The target was an ABM domain-containing protein.

Target sequence: MSVVRIVRFKADPADTEEMLVRRAAMVDVVRAKVPGLVEARLSRLEDGTWMDQWHYRTPEDAAAAVADADRHPEVRAAFALVTDPVGEMAEIVDVR

Starting nanobody, numbered sequentially along the chain: EVQLVESGGGLVQAGGSLRLSCVASGISKSLYAMAWYRQPPGNERDWVATIIFGVTLSADSVKGRFTVSRDNAKNTLYLQMNSLEPEDTATYYCWDIFRFIWGQGTLVTVSS

Predicted starting complex, target first:
Amino acid sequence: MSVVRIVRFKADPADTEEMLVRRAAMVDVVRAKVPGLVEARLSRLEDGTWMDQWHYRTPEDAAAAVADADRHPEVRAAFALVTDPVGEMAEIVDVR
Amino acid sequence: EVQLVESGGGLVQAGGSLRLSCVASGISKSLYAMAWYRQPPGNERDWVATIIFGVTLSADSVKGRFTVSRDNAKNTLYLQMNSLEPEDTATYYCWDIFRFIWGQGTLVTVSS
């Protein structure tokens, strides 16, 4: 079964460009480590909160992605611009 | 409010075993993505083991010796630690991955 990790967070609007640059580097590192990362989709909610959805082929892929993530400087750099992160994991049960 | 409380740490001889517990309290009773980390004295926190949707992974340094498990009915995460070595001496923390919450830590000291 495929899964999605959903993280909602805040960031300073002045940091948006830099956040996207750092996020791109983080995505590249994670995808190289975990080929099962299908998609990393970042959306902005109406209130300005960010919602990041990382789709993995299997729960094992999601576990591998988070297991040693903070060892990577690219991951630490991306999260340095993020405040109040809240996440959840979900099973993807239907896609059309 | 979600809180994580670790217990089961202590002093143990090399070759011995300990089982750590992490009790989650709060509103959610859903399956969690949870992890164990450890911080050796004077060092950074190191990842030990993760459990997500019942799938487990462990760091190479503890593979075969440490086992992570979860009892959802008790909202408790366990770390079974066998064949302990002095290098396993650290404060052990549980981590709620999607709530970004750490427990207070429990000290494990392994003497030679």

All structures and outcomes described here came from computation, not experiment.

With methionine in place of Ile97, tyrosine in place of Phe98 and serine in place of Phe100, all in the binder's CDR3, the predicted interface was plausibly less stable. Ile97 had touched target Val66, Phe98 had formed a backbone hydrogen bond with target Gly87, and Phe100 had rested against target Val7, Phe79, Pro85 and Val86. The mutant could not be placed reliably on the target, and no single mutation could be blamed.

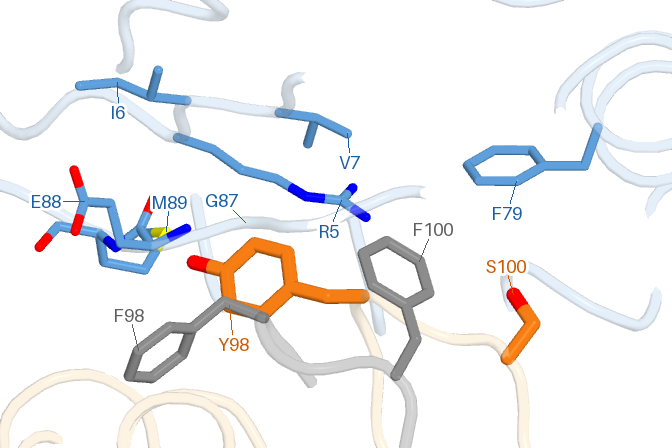
Tyrosine in place of Phe98 and serine in place of Phe100 near target Val7, Phe79 and Gly87, with old side chains gray, new ones orange and target residues blue. Dashes in these pictures mark polar contacts in a single prediction; only those that persist from model to model count as bonds in the text.

The mutant with only leucine in place of Ile97 looked like a wash in the prediction. Leucine, similarly sized and hydrophobic, kept the contact with target Val66. Its backbone also formed a hydrogen bond to target Arg5, to no evident benefit, and the parent sequence stayed unchanged.

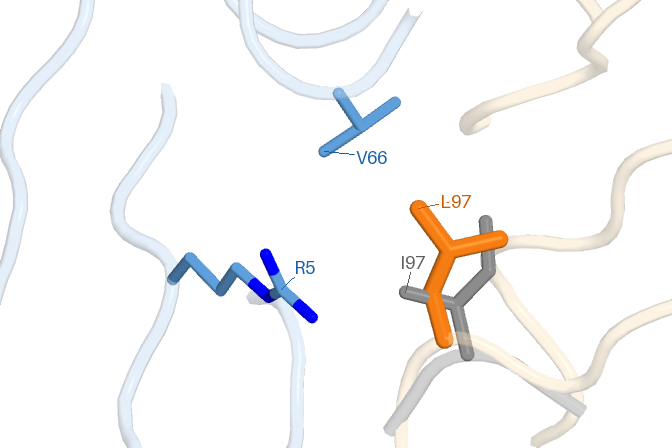
Leucine in place of Ile97, with target Arg5 and Val66.

For tryptophan in place of Thr50 in CDR2, the computed effect on binding was unfavorable. Threonine had only grazed Val66 and Ala67 of the target, and the mutant had no dependable pose. There may have been too little room for so large a ring.

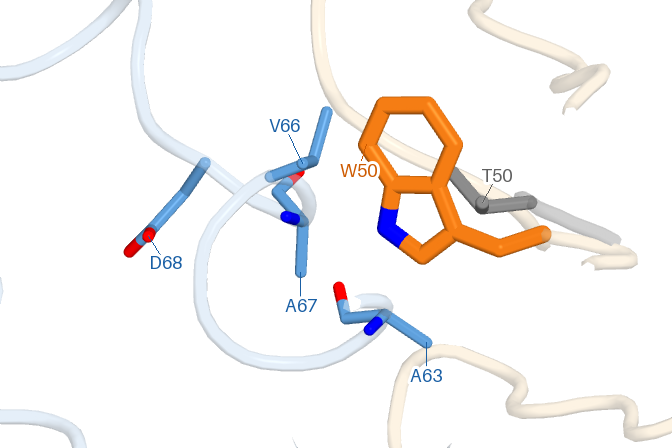
Tryptophan in place of Thr50, with target Ala63, Val66, Ala67 and Asp68.

The variant with aspartate in place of Phe98 was predicted to bind far better and became the parent sequence. Like phenylalanine, aspartate lay against target Gly87 and Glu88 and made the backbone hydrogen bond to Gly87. The only addition was a contact between binder Ile52 and target Ala62, hardly enough to explain the gain. A small polar side chain may have suited this stretch of target strand better than an aromatic ring.

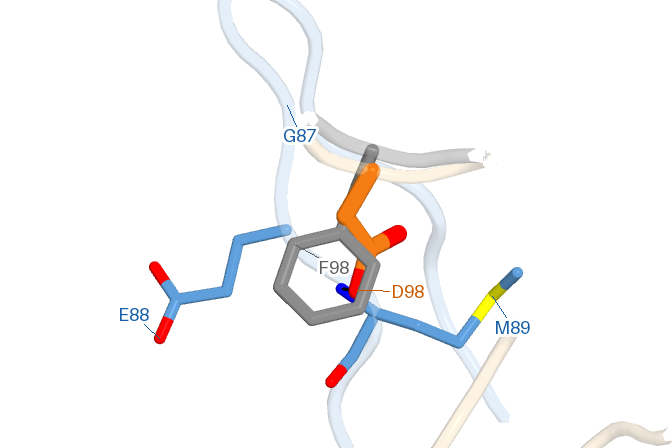
Aspartate in place of Phe98, with target Gly87, Glu88 and Met89.

The model's verdict on asparagine in place of Asp98 was essentially unaltered binding. The neutral amide kept the same contacts with target Gly87 and Glu88, although binder Ile52 left target Ala62. This suggested that the negative charge was not essential. Aspartate was retained.

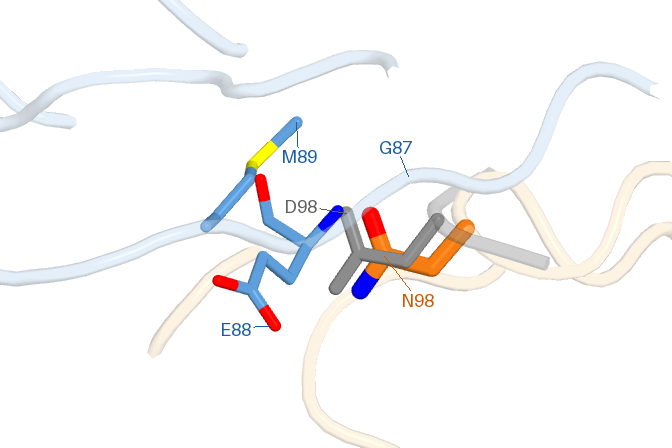
Asparagine in place of Asp98, with target Gly87, Glu88 and Met89.

The bottom line on tryptophan in place of Leu57 in CDR2 was much poorer predicted binding. Leucine had sat against Ala64 on a target helix, whereas tryptophan met Pro59, Glu60 and Ala63. The pose shifted, bringing the binder's framework to target Arg71 and pulling binder Trp47 off target Asp68 and binder Phe100 off target Val86. The bulky ring probably disturbed the fit more than the new contacts could repay.

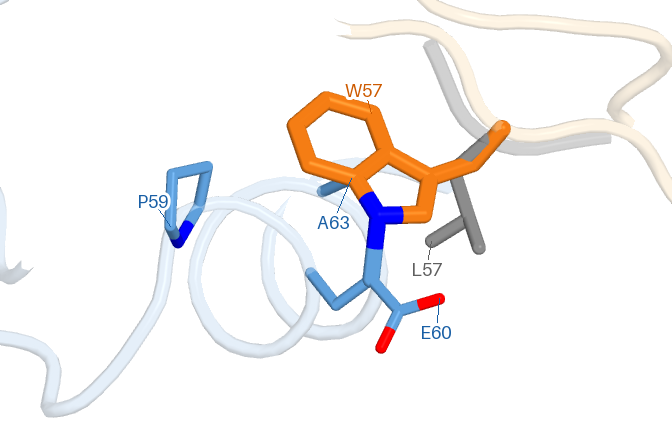
Tryptophan in place of Leu57, with target Pro59, Glu60 and Ala63 and the old binder laid onto the new pose.

With serine in place of Phe100 as the sole mutation, the modelled interface was plausibly far less stable. No reliable pose emerged. A small polar side chain presumably could not cover the hydrophobic patch formed by target Val7, Phe79, Pro85 and Val86.

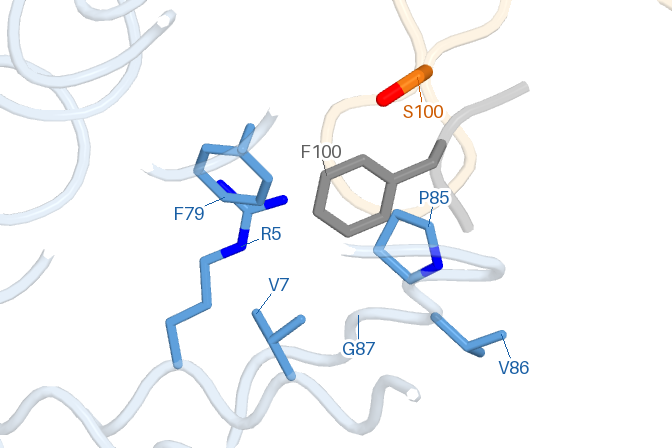
Serine in place of Phe100, with target Val7, Phe79, Pro85 and Val86.

The mutant with glutamate in place of Tyr32, threonine in place of Ile52 and valine in place of Phe100 looked like a large step backward in the model. Position 32 in CDR1 still just brushed target Met89, while Thr52 kept target Ala63 and Met89 but lost Ala62. Val100 reached only Pro85 of the target's hydrophobic patch, a likely cause, though it was not tested alone. A new salt bridge from binder Asp98 to target Arg5 did not compensate.

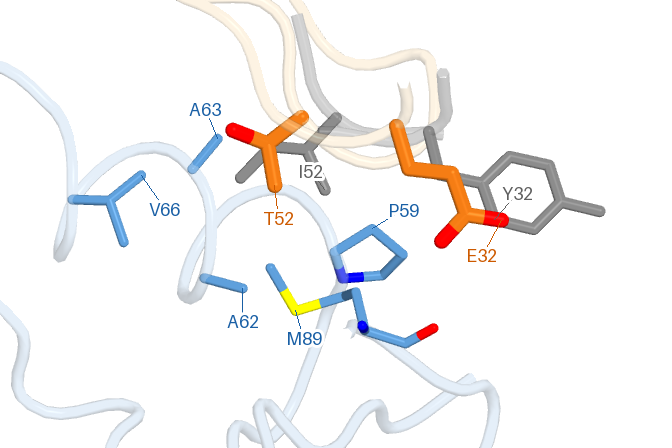
Threonine in place of Ile52 and glutamate in place of Tyr32, with target Ala62, Ala63 and Met89.

The predicted effect of tyrosine in place of Leu57 on binding was strongly unfavorable. Tyrosine kept target Ala64 and added Ala63 and Ala67, so the contacts did not account for the result. Together with the tryptophan mutant, it suggested that aromatic rings fitted this alanine-rich helix face poorly.

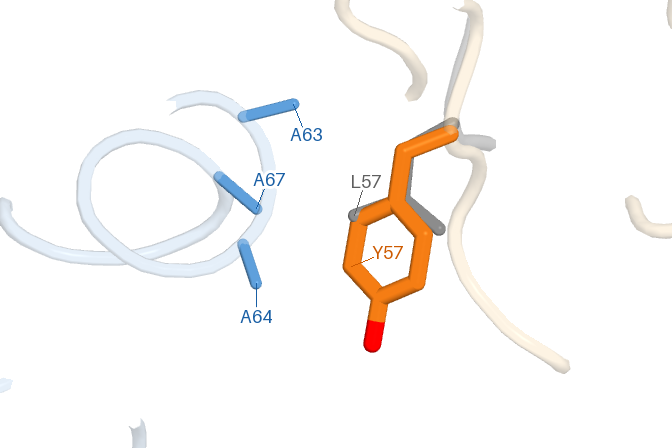
Tyrosine in place of Leu57, with target Ala63, Ala64 and Ala67.

The variant with asparagine in place of both Phe53 and Val55 and leucine in place of Ile97 was expected to bind far worse. Phe53 had covered target Val3, Met89 and Ala90, but Asn53 made no lasting contact. Asn55 kept target Pro59 and lost Glu60, and Leu97 added target Val66. Since that leucine had been neutral in the earlier parent sequence, the two polar CDR2 mutations were the likelier cause.

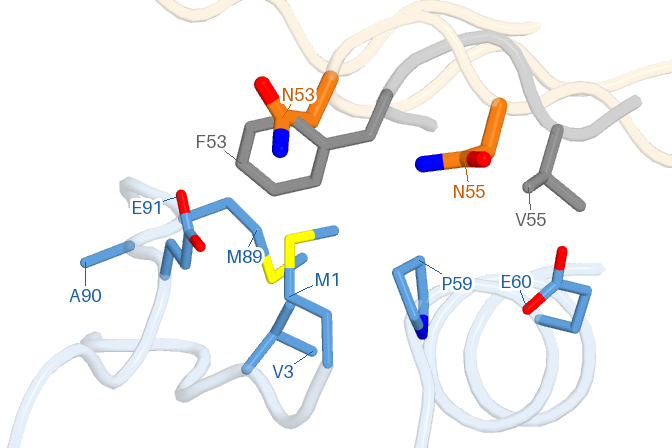
Asparagine in place of both Phe53 and Val55, with target Val3, Pro59, Glu60, Met89 and Ala90.

For tyrosine in place of Ile97, the model indicated improved binding, and this mutant became the parent sequence. In the previous parent, Ile97 had made only a backbone hydrogen bond to target Arg5. Tyrosine kept it and also reached target Val66, as did binder Ile52. Framework Tyr37 gained a hydrogen bond to target Asp70, and binder Asp98 formed a salt bridge with Arg5. Leucine had also touched Val66 without benefit, so the ring may have helped by settling its neighbors.

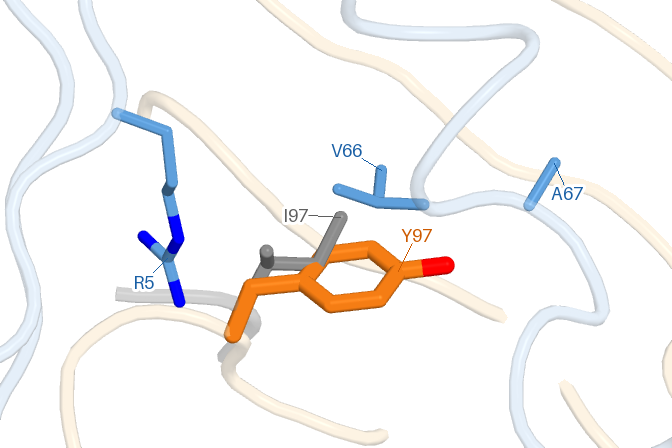
Tyrosine in place of Ile97, with target Arg5, Val66 and Ala67.

The upshot of tyrosine in place of Ile52 in CDR2 was that predicted binding was about the same. Tyrosine kept target Ala63, Val66 and Met89, and added Ala62 and a hydrogen bond to Arg5, while neighboring Phe53 lost target Ala90. The ring seemed to be tolerated without any net advantage, and the parent sequence kept isoleucine.

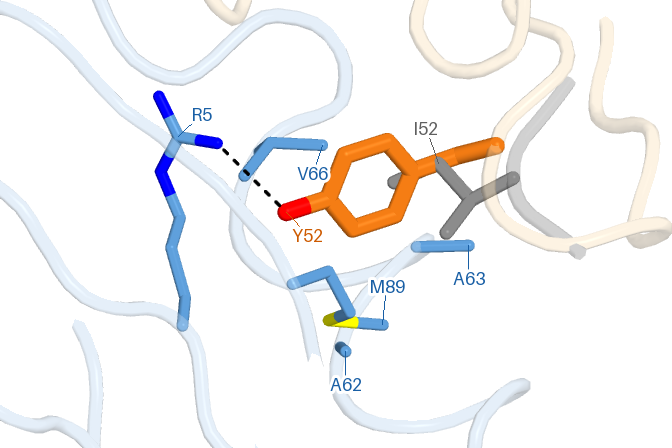
Tyrosine in place of Ile52, with target Arg5, Ala62, Ala63, Val66 and Met89.

With leucine in place of Ala33 in CDR1, the computed interface was plausibly less stable. Alanine had made no persistent contact, and leucine reached target Glu88 and Met89. However, the hydrogen bond from binder Tyr37 to target Asp70 disappeared, so the added bulk may have nudged the binder out of position.

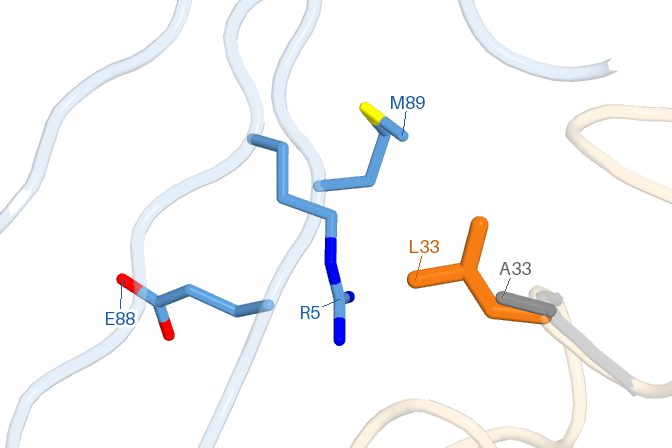
Leucine in place of Ala33, with target Arg5, Glu88 and Met89.

The mutant with leucine in place of Phe100 looked like a major setback in the prediction. Leucine held on to target Pro85 and Val86 but missed Val7 and Phe79. The binder also lost its Tyr37 hydrogen bond and Asp98 salt bridge. Hydrophobic character alone was apparently insufficient, and the patch seemed to need the reach of the phenyl ring.

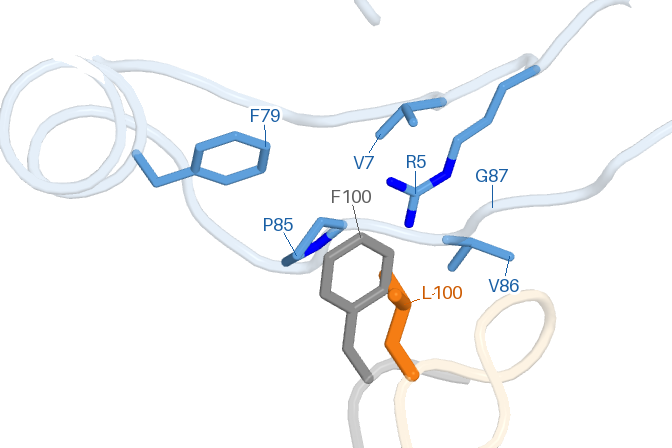
Leucine in place of Phe100, with target Val7, Phe79, Pro85 and Val86.

Methionine in place of Tyr97 had an unfavorable modelled effect on binding. It preserved the backbone hydrogen bond to target Arg5 and the contact with Val66, but binder Tyr37 lost its bond to target Asp70 and binder Ile52 left Val66. This fitted the idea that the rigid ring supported surrounding contacts better than a flexible chain.

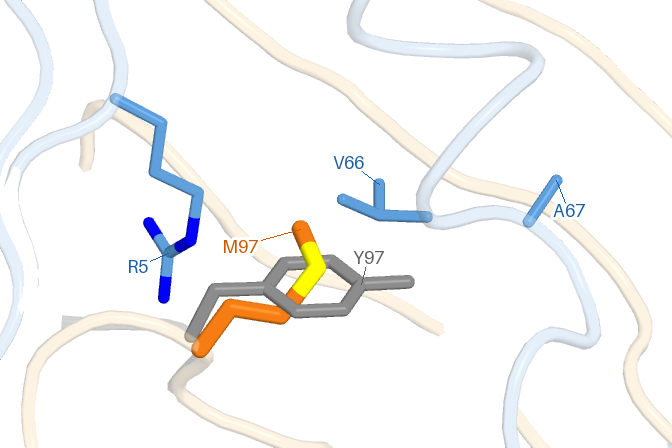
Methionine in place of Tyr97, with target Arg5, Val66 and Ala67.

The variant with isoleucine in place of Val55 in CDR2 was predicted to bind no differently. Isoleucine kept target Pro59 and Glu60 and extended to Ala63. Either branched side chain seemed adequate against this part of the helix, and valine stayed.

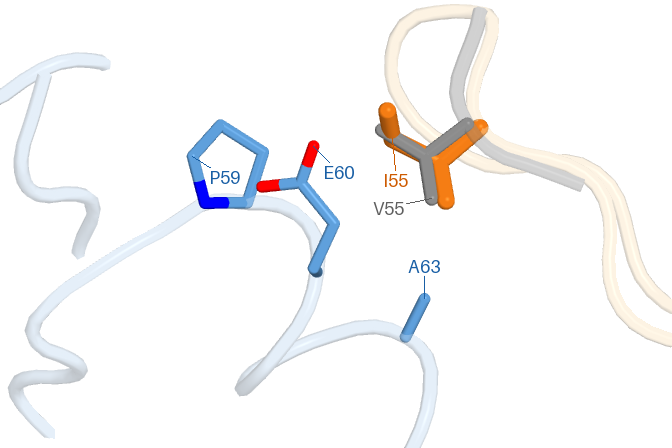
Isoleucine in place of Val55, with target Pro59, Glu60 and Ala63.

For leucine in place of Ala33, tyrosine in place of Ile52 and tyrosine in place of Ser58, the model gave improved binding, and all three entered the parent sequence. Leu33 now lay against target Arg5, Val66 and Met89. Tyr52 kept Met89 and exchanged Ala63 and Val66 for Pro59. Tyr58, like the serine, had no steady contact, and binder Phe53 withdrew from target Val3, Met89 and Ala90. Individually, Leu33 had been unfavorable and Tyr52 neutral, so they may have fitted better together, although Tyr58 was never tested alone and could have contributed.

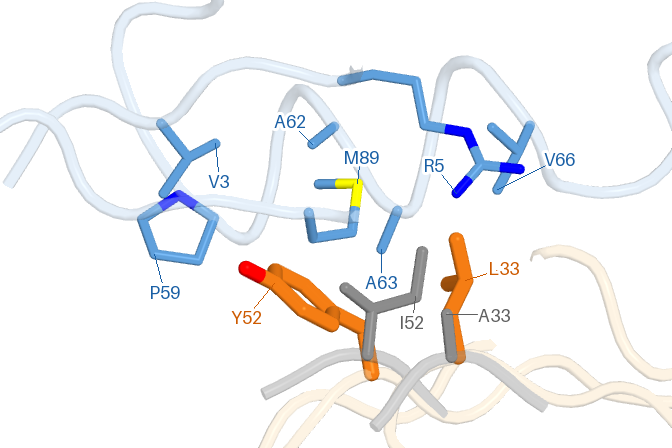
Tyrosine in place of Ile52 and leucine in place of Ala33, with target Arg5, Pro59, Val66 and Met89.

The net result of aspartate in place of both Gly54 and Tyr97, with isoleucine in place of Val55, was poorer predicted binding. Position 54 still made no stable contact, and Ile55 lost target Ala63. Asp97 kept the backbone hydrogen bond to target Arg5 but gave up Val66, while binder Tyr37 left target Asp70 and binder Leu33 left target Met89. Losing the ring at position 97 was a reasonable suspect, though the mutations were not separated.

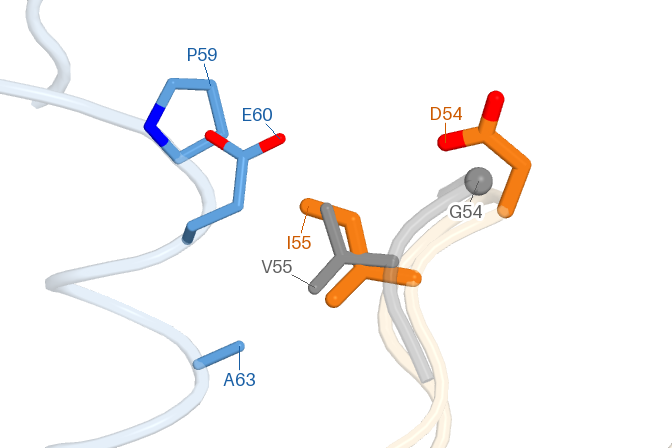
Isoleucine in place of Val55 and aspartate in place of Gly54, with target Pro59, Glu60 and Ala63.

With lysine in place of Tyr32, the predicted interface was plausibly as stable as before. Tyrosine had no regular contact with the target, and lysine only skimmed its Met89. The position appeared peripheral, and the mutation was not kept.

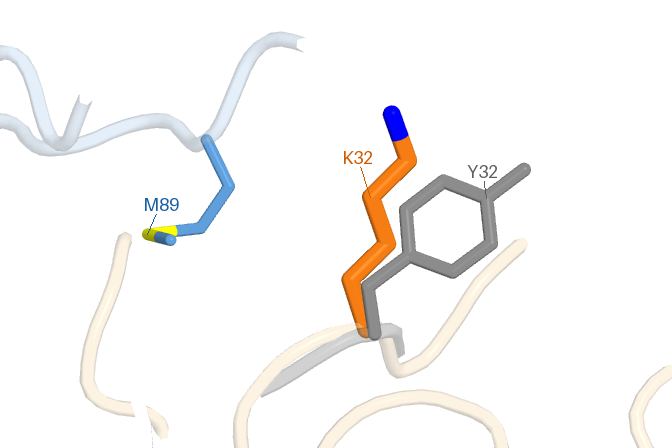
Lysine in place of Tyr32, with target Met89.

The best design overall carried Leu33, Tyr52, Tyr58, Tyr97 and Asp98. It had a confidently modelled interface and was predicted to bind far better than the starting nanobody.

Final sequence: EVQLVESGGGLVQAGGSLRLSCVASGISKSLYLMAWYRQPPGNERDWVATIYFGVTLYADSVKGRFTVSRDNAKNTLYLQMNSLEPEDTATYYCWDYDRFIWGQGTLVTVSS

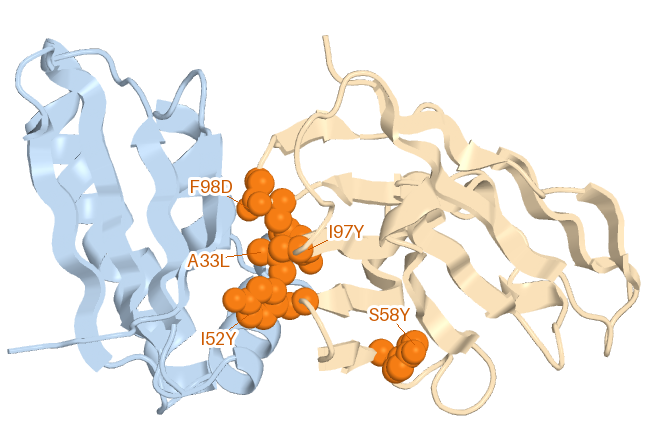
The whole final complex, with the target pale blue, the binder pale orange and side chains that differ from the start as orange spheres.

The predictions favored a binder anchored by CDR3. That meant phenylalanine at position 100 on the hydrophobic patch of target Val7, Phe79, Pro85 and Val86, a small polar residue (aspartate or asparagine) at 98 with its backbone bonded to target Gly87, and tyrosine at 97 beside target Arg5 and Val66. Along the target helix, they favored modest aliphatic side chains, leucine at binder position 57 and valine or isoleucine at 55, with framework Trp47 on target Ala67 and Asp68 and framework Tyr37 bonded to target Asp70. Leucine at binder position 33 was favored only in company with Tyr52 and Tyr58.

They disfavored smaller side chains at binder position 100, aromatic rings at 57, tryptophan at 50, methionine in place of Tyr97 and, probably, paired asparagines at 53 and 55. Extra contacts at a mutated position were a poor guide to predicted binding, especially when established ones were lost elsewhere.